Scientist: The target is large ribosomal subunit protein uL22 from Planctomycetota.

Target sequence: MKINTKRFNQAAKAAGLGSQELGAVLPKPDGAGQKHDVLAERKVRNWMEGRFHPKPKAVEIAAMAQALGVTVPSIVRFTSMHRFARSSDRKSGLMVELIRGKSVDDARHLLAFSPRRAAKMVNKVLGAAIADAEAAQADTRRLYVSEATADAGVIIKRFQPKDRGRAHPIQKKTSHITVSVEERA

Starting minibinder: SRRELLRRWRLVRRAFPSLLQRLRRRGRNSKGRRRIRRLLRDLRRMFRSYKRRFARKLREAAQ

Predicted starting complex, target first:
Amino acid sequence: MKINTKRFNQAAKAAGLGSQELGAVLPKPDGAGQKHDVLAERKVRNWMEGRFHPKPKAVEIAAMAQALGVTVPSIVRFTSMHRFARSSDRKSGLMVELIRGKSVDDARHLLAFSPRRAAKMVNKVLGAAIADAEAAQADTRRLYVSEATADAGVIIKRFQPKDRGRAHPIQKKTSHITVSVEERA
Amino acid sequence: SRRELLRRWRLVRRAFPSLLQRLRRRGRNSKGRRRIRRLLRDLRRMFRSYKRRFARKLREAAQ
Repeated sequence: MKINTKRFNQAAKAAGLGSQELGAVLPKPDGAGQKHDVLAERKVRNWMEGRFHPKPKAVEIAAMAQALGVTVPSIVRFTSMHRFARSSDRKSGLMVELIRGKSVDDARHLLAFSPRRAAKMVNKVLGAAIADAEAAQADTRRLYVSEATADAGVIIKRFQPKDRGRAHPIQKKTSHITVSVEERA
Repeated sequence: SRRELLRRWRLVRRAFPSLLQRLRRRGRNSKGRRRIRRLLRDLRRMFRSYKRRFARKLREAAQ
């Protein structure tokens, strides 16, 4: 899961908590000193600014959500990616365009109605994102597809053997399918 | 069930024409007109396929 920067900052503003206060609620190792507190505040500041270095851990997000008085699903998005899909970005692109902005229920129905490979690939990616959201106890009725993209992947170079010992290069297009779900406001 | 089929059909009838219109607008203002024309052709083919499959399922449910 990834912090939804807009929702996180909205919750922080509503609670009147800044990076210092939220940094203080992050888990501390036994014997951690003042250096840990400075690093914790810096991490939260980065996350508030949309920089995820270091990547937020689930326990850190849960601690911040508790301090903010909100649920974890309300301040995160659940993203799944399938890299090197054996489909062009054009074929997968139509499927992701179809589901973008739809409720997860509507998106699943639109994809499941088609037996096409591109629809099956997108449905797997969507299903993984929904499963992550359900594991974090998101309200499935409020989940919608907030991001859906199919980007051109690397071209995989292959050689097809030919008679008389000469190989011909072939190129196989791949795509990266990304789907994110989040709770509606 | 017949109710579920009709609900899914209403979803399809709304979603496909909406996407068609968005792609047509992009094609008017884009250097990628050839790519957009190909996308529109593919999308129309998909929509016809969904219509045929839904019509068949609806007839089967009426028997």

All structures and binding effects discussed here are computed predictions, not measurements.

The first round makes the binder edit Tyr50Asp, in helix 2. The tyrosine hydrogen-bonds to the backbone of target Leu110 and rests against Phe113 and Ser114. What is the expected effect on binding?

Colleague: It is expected to diminish binding, so the starting design remains the baseline. Asp50 still meets target Phe113 and Ser114, adding a hydrogen bond to Ser114 and a salt bridge with Arg116. But the bond to Leu110 goes, as does binder Arg53's bond to the Phe113 backbone. The new polar contacts apparently cannot replace the tyrosine's ring and reach.

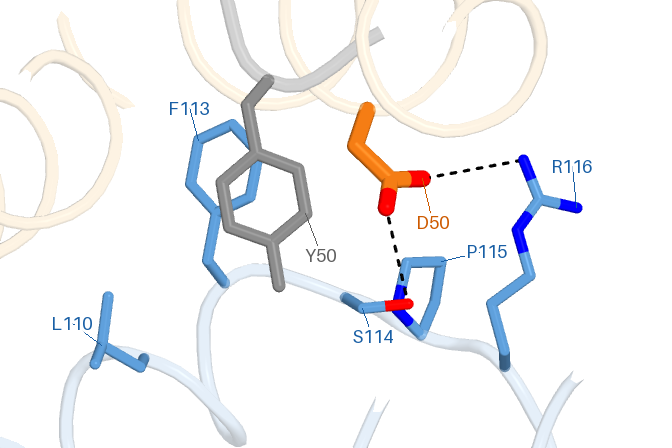
Tyr50Asp, with the old side chain gray, the new one orange, and target residues including Leu110, Phe113 and Arg116 blue. These views use one predicted model apiece and draw its polar contacts as dashes; some don't hold up in repeat predictions, and the text doesn't count them.

Scientist: Next come Leu11Arg and Lys57Met. Leu11, in helix 1, lies against target Asp106 and Leu110, and Lys57, in helix 2, against Phe113. Does the pair reduce predicted affinity?

Colleague: Yes, it reduces it. Arg11 leaves target Leu110 for salt bridges with Asp105 and Asp106 and a hydrogen bond to His109, while binder Arg7 loses its bridge to Asp105. Met57 stays on Phe113. Either edit could be responsible.

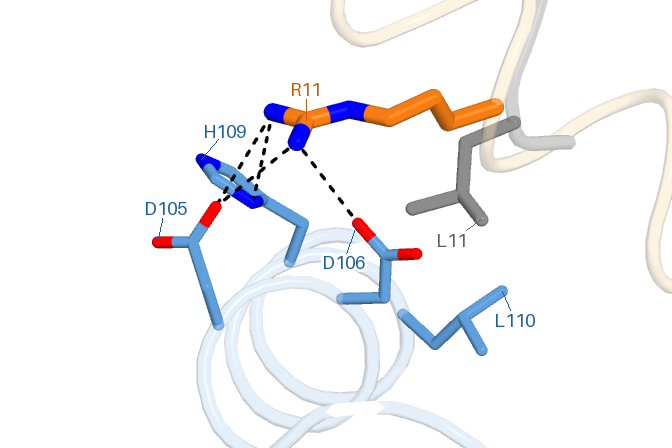
Leu11Arg beside target Asp105, Asp106, His109 and Leu110.

Scientist: Arg7Leu and Leu11His change that same leucine and the arginine that pairs with target Asp105 and Asp106. Is this variant predicted to bind worse than the baseline?

Colleague: Yes, far worse. No reliable bound arrangement emerges, so there are no new contacts to describe. Removing a positive charge beside two aspartates may contribute.

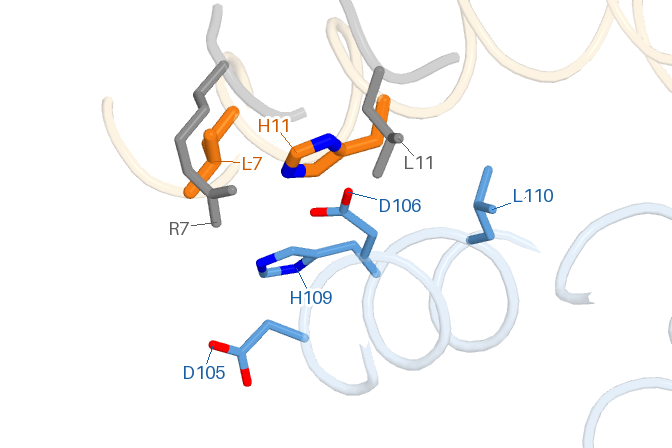
Arg7Leu and Leu11His with target Asp105, Asp106, His109 and Leu110.

Scientist: Now Arg14Ser, Leu19Met and Arg38Asn. In helix 1, Arg14 has no lasting partner and Leu19 touches target Glu97 and Leu98. In helix 2, Arg38 sits near the like-charged target Arg90. Where does this variant land?

Colleague: Below the baseline in predicted binding. Met19 additionally reaches target Leu94, Asn38 only grazes Arg90, and Ser14 stays unengaged. Binder Arg22 gains a salt bridge, but binder Ala15, Phe16 and Met46 lose hydrophobic contacts, which may outweigh any relief of charge repulsion.

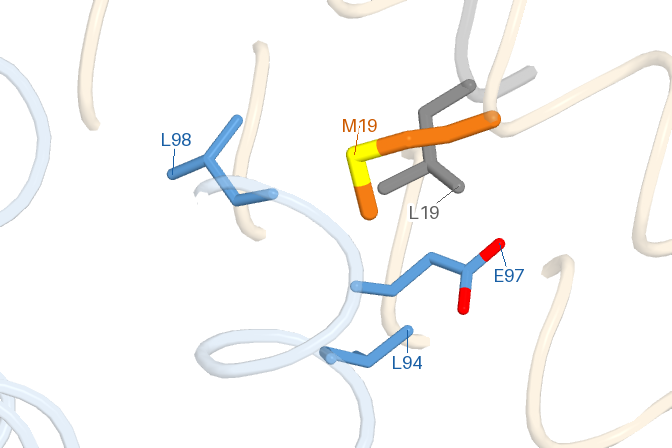
Leu19Met beside target Leu94, Glu97 and Leu98.

Scientist: Binder Ser49, in helix 2, makes no consistent contact with the target. What should Ser49Glu do to binding?

Colleague: It is expected to enhance it, and this becomes the baseline. Glu49 forms a salt bridge with target Arg116, although binder Arg7 loses its bridge to Asp105. The longer, acidic side chain probably helps by reaching a positive charge that serine leaves unused.

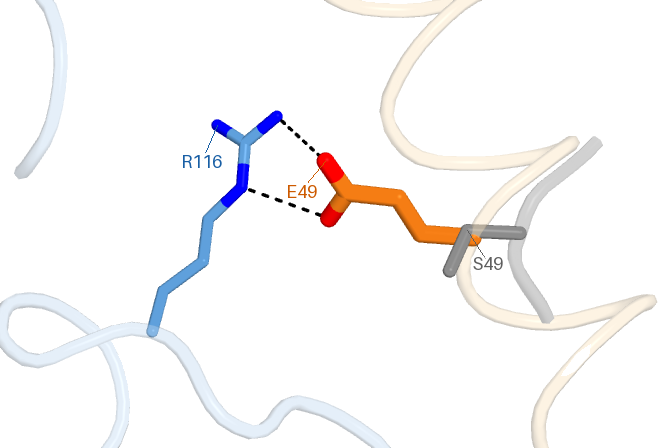
Ser49Glu with target Arg116.

Scientist: On that baseline come Arg8Ile, Leu11Arg and Arg45Glu. Arg8 hydrogen-bonds to target His109 and leans on it and Phe113. Leu11 touches target Asp106 and Leu110, and Arg45 brushes Arg116. Do these edits reduce affinity?

Colleague: No, they are predicted to raise it, and all three are carried forward. Ile8 rests on target His109, Arg11 pairs with Asp106, and Glu45 only skims Arg116. Binder Trp9 now meets Phe113 and binder Val12 meets His109 and Leu110, while Met46 leaves Arg116. Helix 1 may sit more snugly. Since Leu11Arg also appears in a losing pair, it cannot be credited alone.

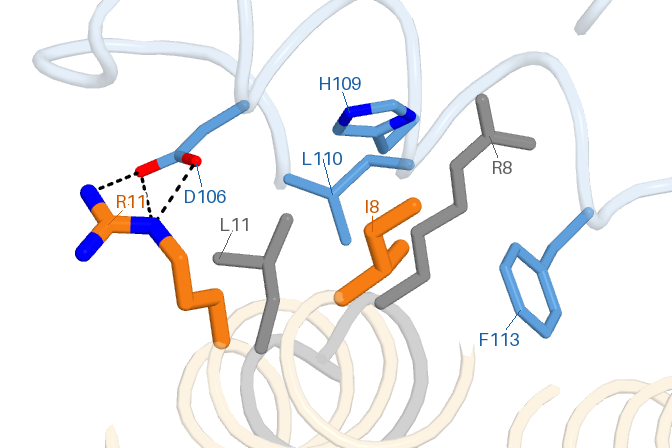
Arg8Ile and Leu11Arg with target Asp106, His109, Leu110 and Phe113.

Scientist: Take Leu39Val with Asp42Trp, both in helix 2. Leu39 contacts target Arg90 and Leu94, and Asp42 forms a salt bridge with Arg90. Is modelled binding worse than the baseline's?

Colleague: Yes, much worse, and the binder cannot be placed on the target with any certainty. Swapping a small charge partner for a bulky ring is a plausible cause, but the shorter valine could matter too.

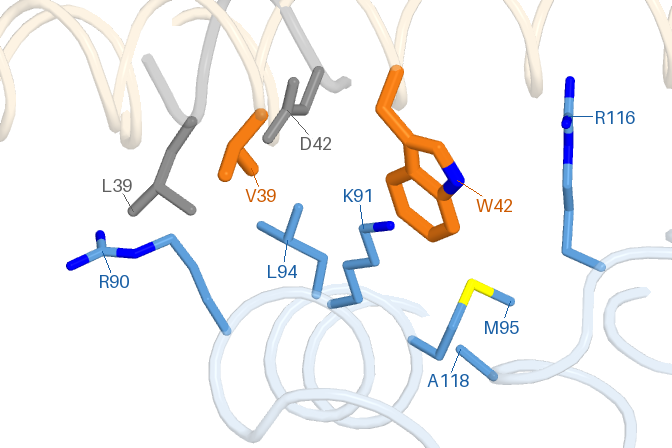
Leu39Val and Asp42Trp near target Arg90, Lys91, Leu94 and Met95.

Scientist: Glu49Trp replaces the binder glutamate paired with target Arg116. Where does that land relative to the baseline?

Colleague: Far below it in the predictions, with no dependable complex. Tryptophan cannot make the salt bridge. Serine lacks it too, yet the starting design has a defined interface, so the ring's bulk is probably an additional problem.

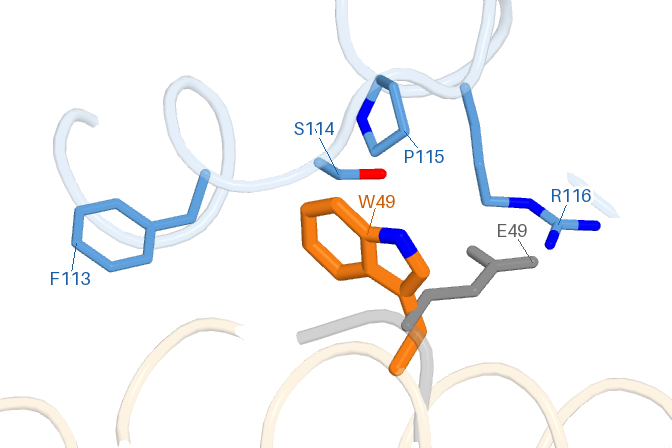
Glu49Trp with target Phe113, Ser114, Pro115 and Arg116.

Scientist: This round combines Leu19Phe, Glu49Asp and Arg53His. Leu19 lies on target Glu97 and Leu98, Glu49 pairs with Arg116, and Arg53 touches Phe113 and bonds to its backbone. What effect is expected?

Colleague: Binding is expected to diminish sharply. All those interactions survive, with Phe19 adding target Leu94 and His53 adding Pro115. Only binder Val12's contact with His109 disappears, so the contacts do not explain so large a drop.

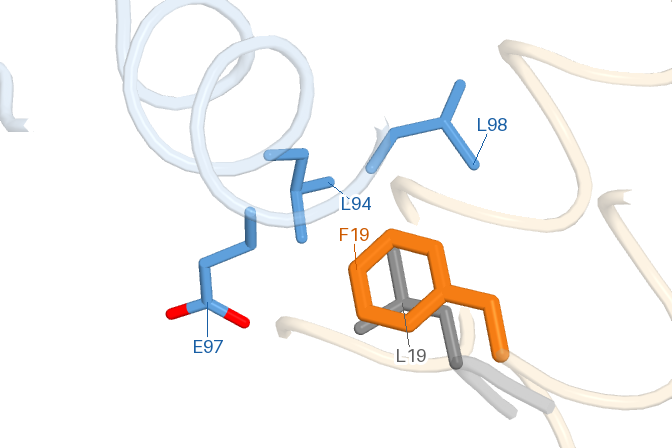
Leu19Phe beside target Leu94, Glu97 and Leu98.

Scientist: Binder Leu43, in helix 2, just grazes target Leu94. Does Leu43Arg reduce affinity?

Colleague: Yes, computed affinity falls. Arg43 is equally peripheral. Binder Arg22 gains a salt bridge and a backbone hydrogen bond with target Glu97, but approaches the positive Arg100. Binder Trp9 and Val12 lose Phe113, and Val12 also loses His109. A charge here may disturb how the helices sit together.

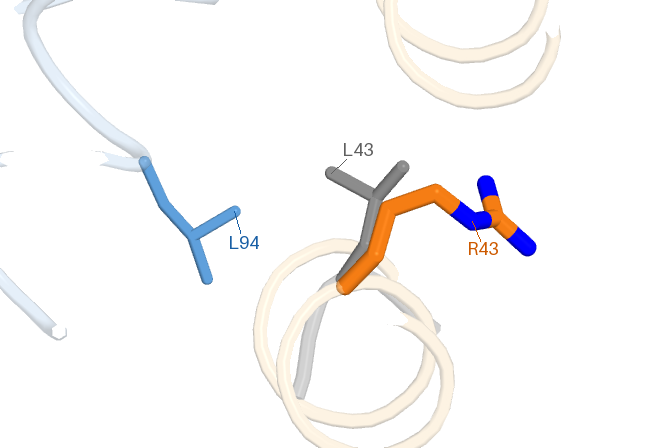
Leu43Arg with target Leu94.

Scientist: Now Leu5His, Ile8Met and Leu19Gln, all in helix 1. Leu5 skims target Phe113, Ile8 rests on His109, and Leu19 on Glu97 and Leu98. Is this variant worse at binding than the baseline?

Colleague: Yes, it is predicted to be far worse. His5 has no regular partner, and Met8 touches target His109 and Phe113. Gln19 hydrogen-bonds to target Lys102 and the backbones of Glu97, Leu98 and Arg100. Binder Ala15 and Ser18 also bond to Lys102, while Val12 loses His109. Polar groups must shed water to make such bonds, so these may not repay the loss of leucine, though no edit is isolated.

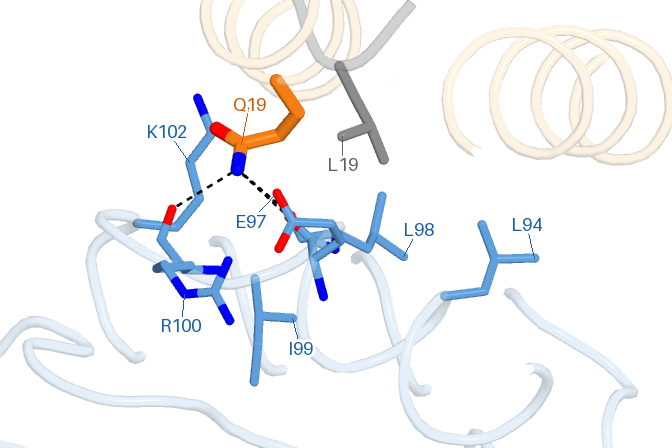
Leu19Gln among target Glu97, Leu98, Arg100 and Lys102.

Scientist: Binder Phe16, in helix 1, sits against target Leu98. Where does Phe16Ile land?

Colleague: Far below the baseline in modelled binding. Ile16 hardly reaches Leu98, and binder Trp9 and Val12 come off target Phe113, although Arg7 regains Asp105 and Met46 regains Arg116. Being hydrophobic seems insufficient here without the ring's size and shape.

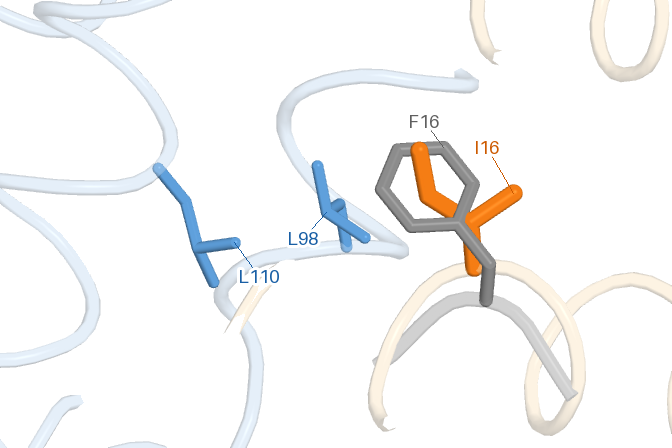
Phe16Ile with target Leu98 and Leu110.

Scientist: Consider Phe16Ala, Leu19Ile and Asp42Leu. Phe16 and Leu19 share target Leu98, Leu19 also touches Glu97, and Asp42 pairs with Arg90. What is the expected effect?

Colleague: Greatly diminished binding is expected, with no trustworthy placement of the binder. Losing the ring and the acidic charge probably undermines both helices' hold, though the individual effects cannot be separated.

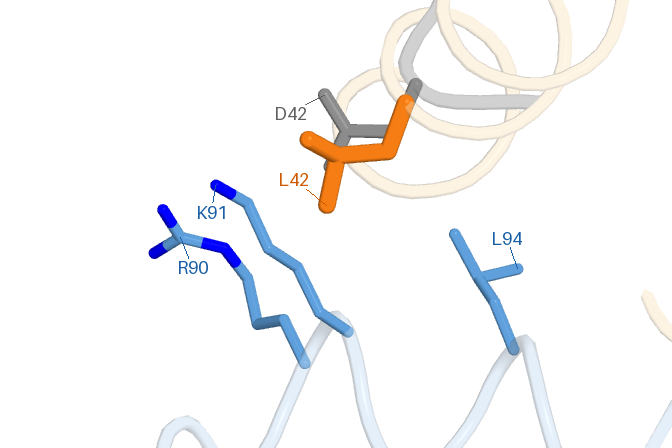
Asp42Leu near target Arg90, Lys91 and Leu94.

Scientist: Binder Phe54, in helix 2, lies against target Phe113. Does Phe54Ile lower affinity?

Colleague: Yes, predicted affinity drops steeply. Ile54 still touches Phe113 and binder Met46 picks up Arg116, but binder Trp9 loses Phe113, and Val12 loses His109 and Leu110. The ring may help support helix 1 against this patch.

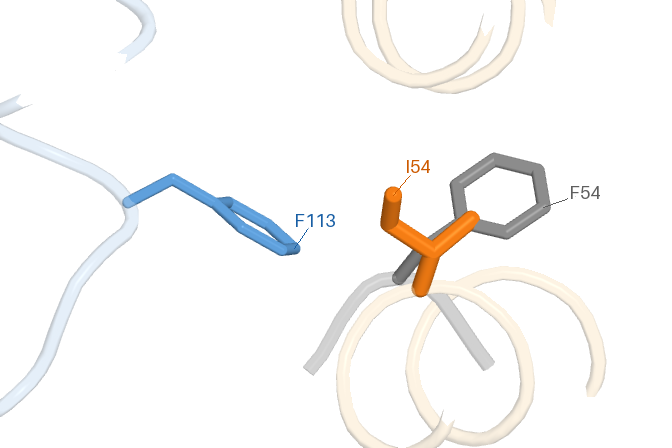
Phe54Ile beside target Phe113.

Scientist: Next are Leu23Tyr in helix 1 and Leu43Met in helix 2. Both leucines lightly touch target Leu94, and Leu23 also brushes Glu97. Is the variant worse than the baseline?

Colleague: Yes, its computed binding is far worse. Met43 settles against target Leu94, while Tyr23 only grazes Glu97. Binder Arg7 and Arg22 gain salt bridges, but Trp9 and Val12 again lose Phe113. These leucines may matter more for the binder's own shape than for direct contact.

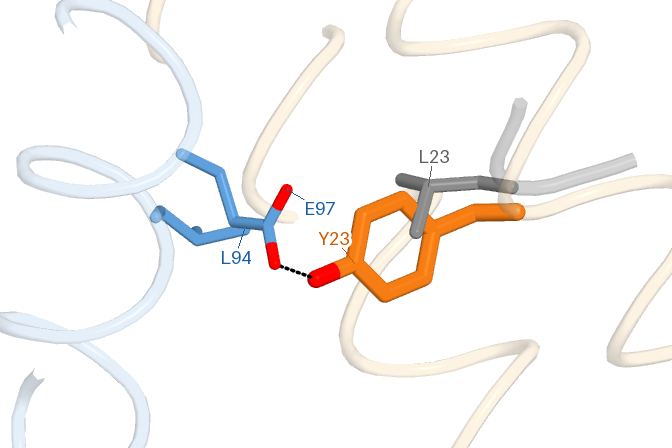
Leu23Tyr with target Leu94 and Glu97.

Scientist: How about Val12Ile with Leu39Gln? Val12, in helix 1, touches target His109, Leu110 and Phe113, and Leu39 touches Arg90 and Leu94. Where does this variant land?

Colleague: Above the baseline in predicted binding, so both edits stay. Ile12 keeps the same partners, Gln39 only skims target Leu94, and binder Arg22 gains a hydrogen bond to the Glu97 backbone. Isoleucine's extra carbon may fill the patch better, or glutamine may suit the interface's edge.

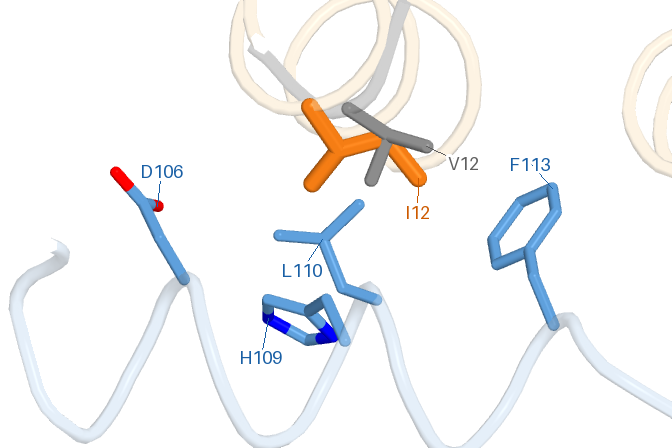
Val12Ile with target Asp106, His109, Leu110 and Phe113.

Scientist: Which design is best overall?

Colleague: The one carrying Arg8Ile, Leu11Arg, Val12Ile, Leu39Gln, Arg45Glu and Ser49Glu. It is predicted to bind far better than the start, and its interface is modelled with confidence.

Final sequence: SRRELLRIWRRIRRAFPSLLQRLRRRGRNSKGRRRIRRQLRDLREMFREYKRRFARKLREAAQ

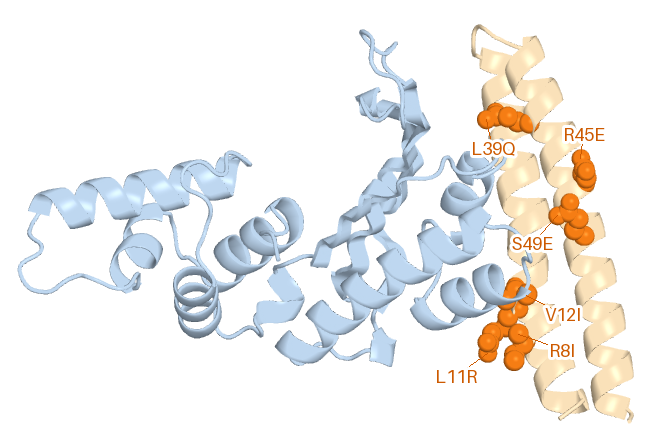
The final complex, with the target pale blue, the binder pale orange and side chains that differ from the start as orange spheres.

Scientist: So what does this target want from a binder?

Colleague: The predictions favor hydrophobic cover for target His109, Leu110 and Phe113, supplied by binder Ile8 and Ile12 and the rings of Trp9, Tyr50 and Phe54. Binder Phe16 and Leu19 cover target Leu98, and Met46 covers Leu94 and Met95. Around these they favor complementary charges: binder Arg11 and Arg26 opposite target Asp106 and Glu97, and binder Asp42, Glu45 and Glu49 opposite Arg90, Lys91 and Arg116.

They argue against isoleucine at binder positions 16 and 54, aspartate at 50, tryptophan at 49 and arginine at 43. Every variant replacing Leu19 or Asp42 also fares worse, though always alongside other edits. Extra polar contacts often fail to improve predicted binding when hydrophobic packing is lost elsewhere.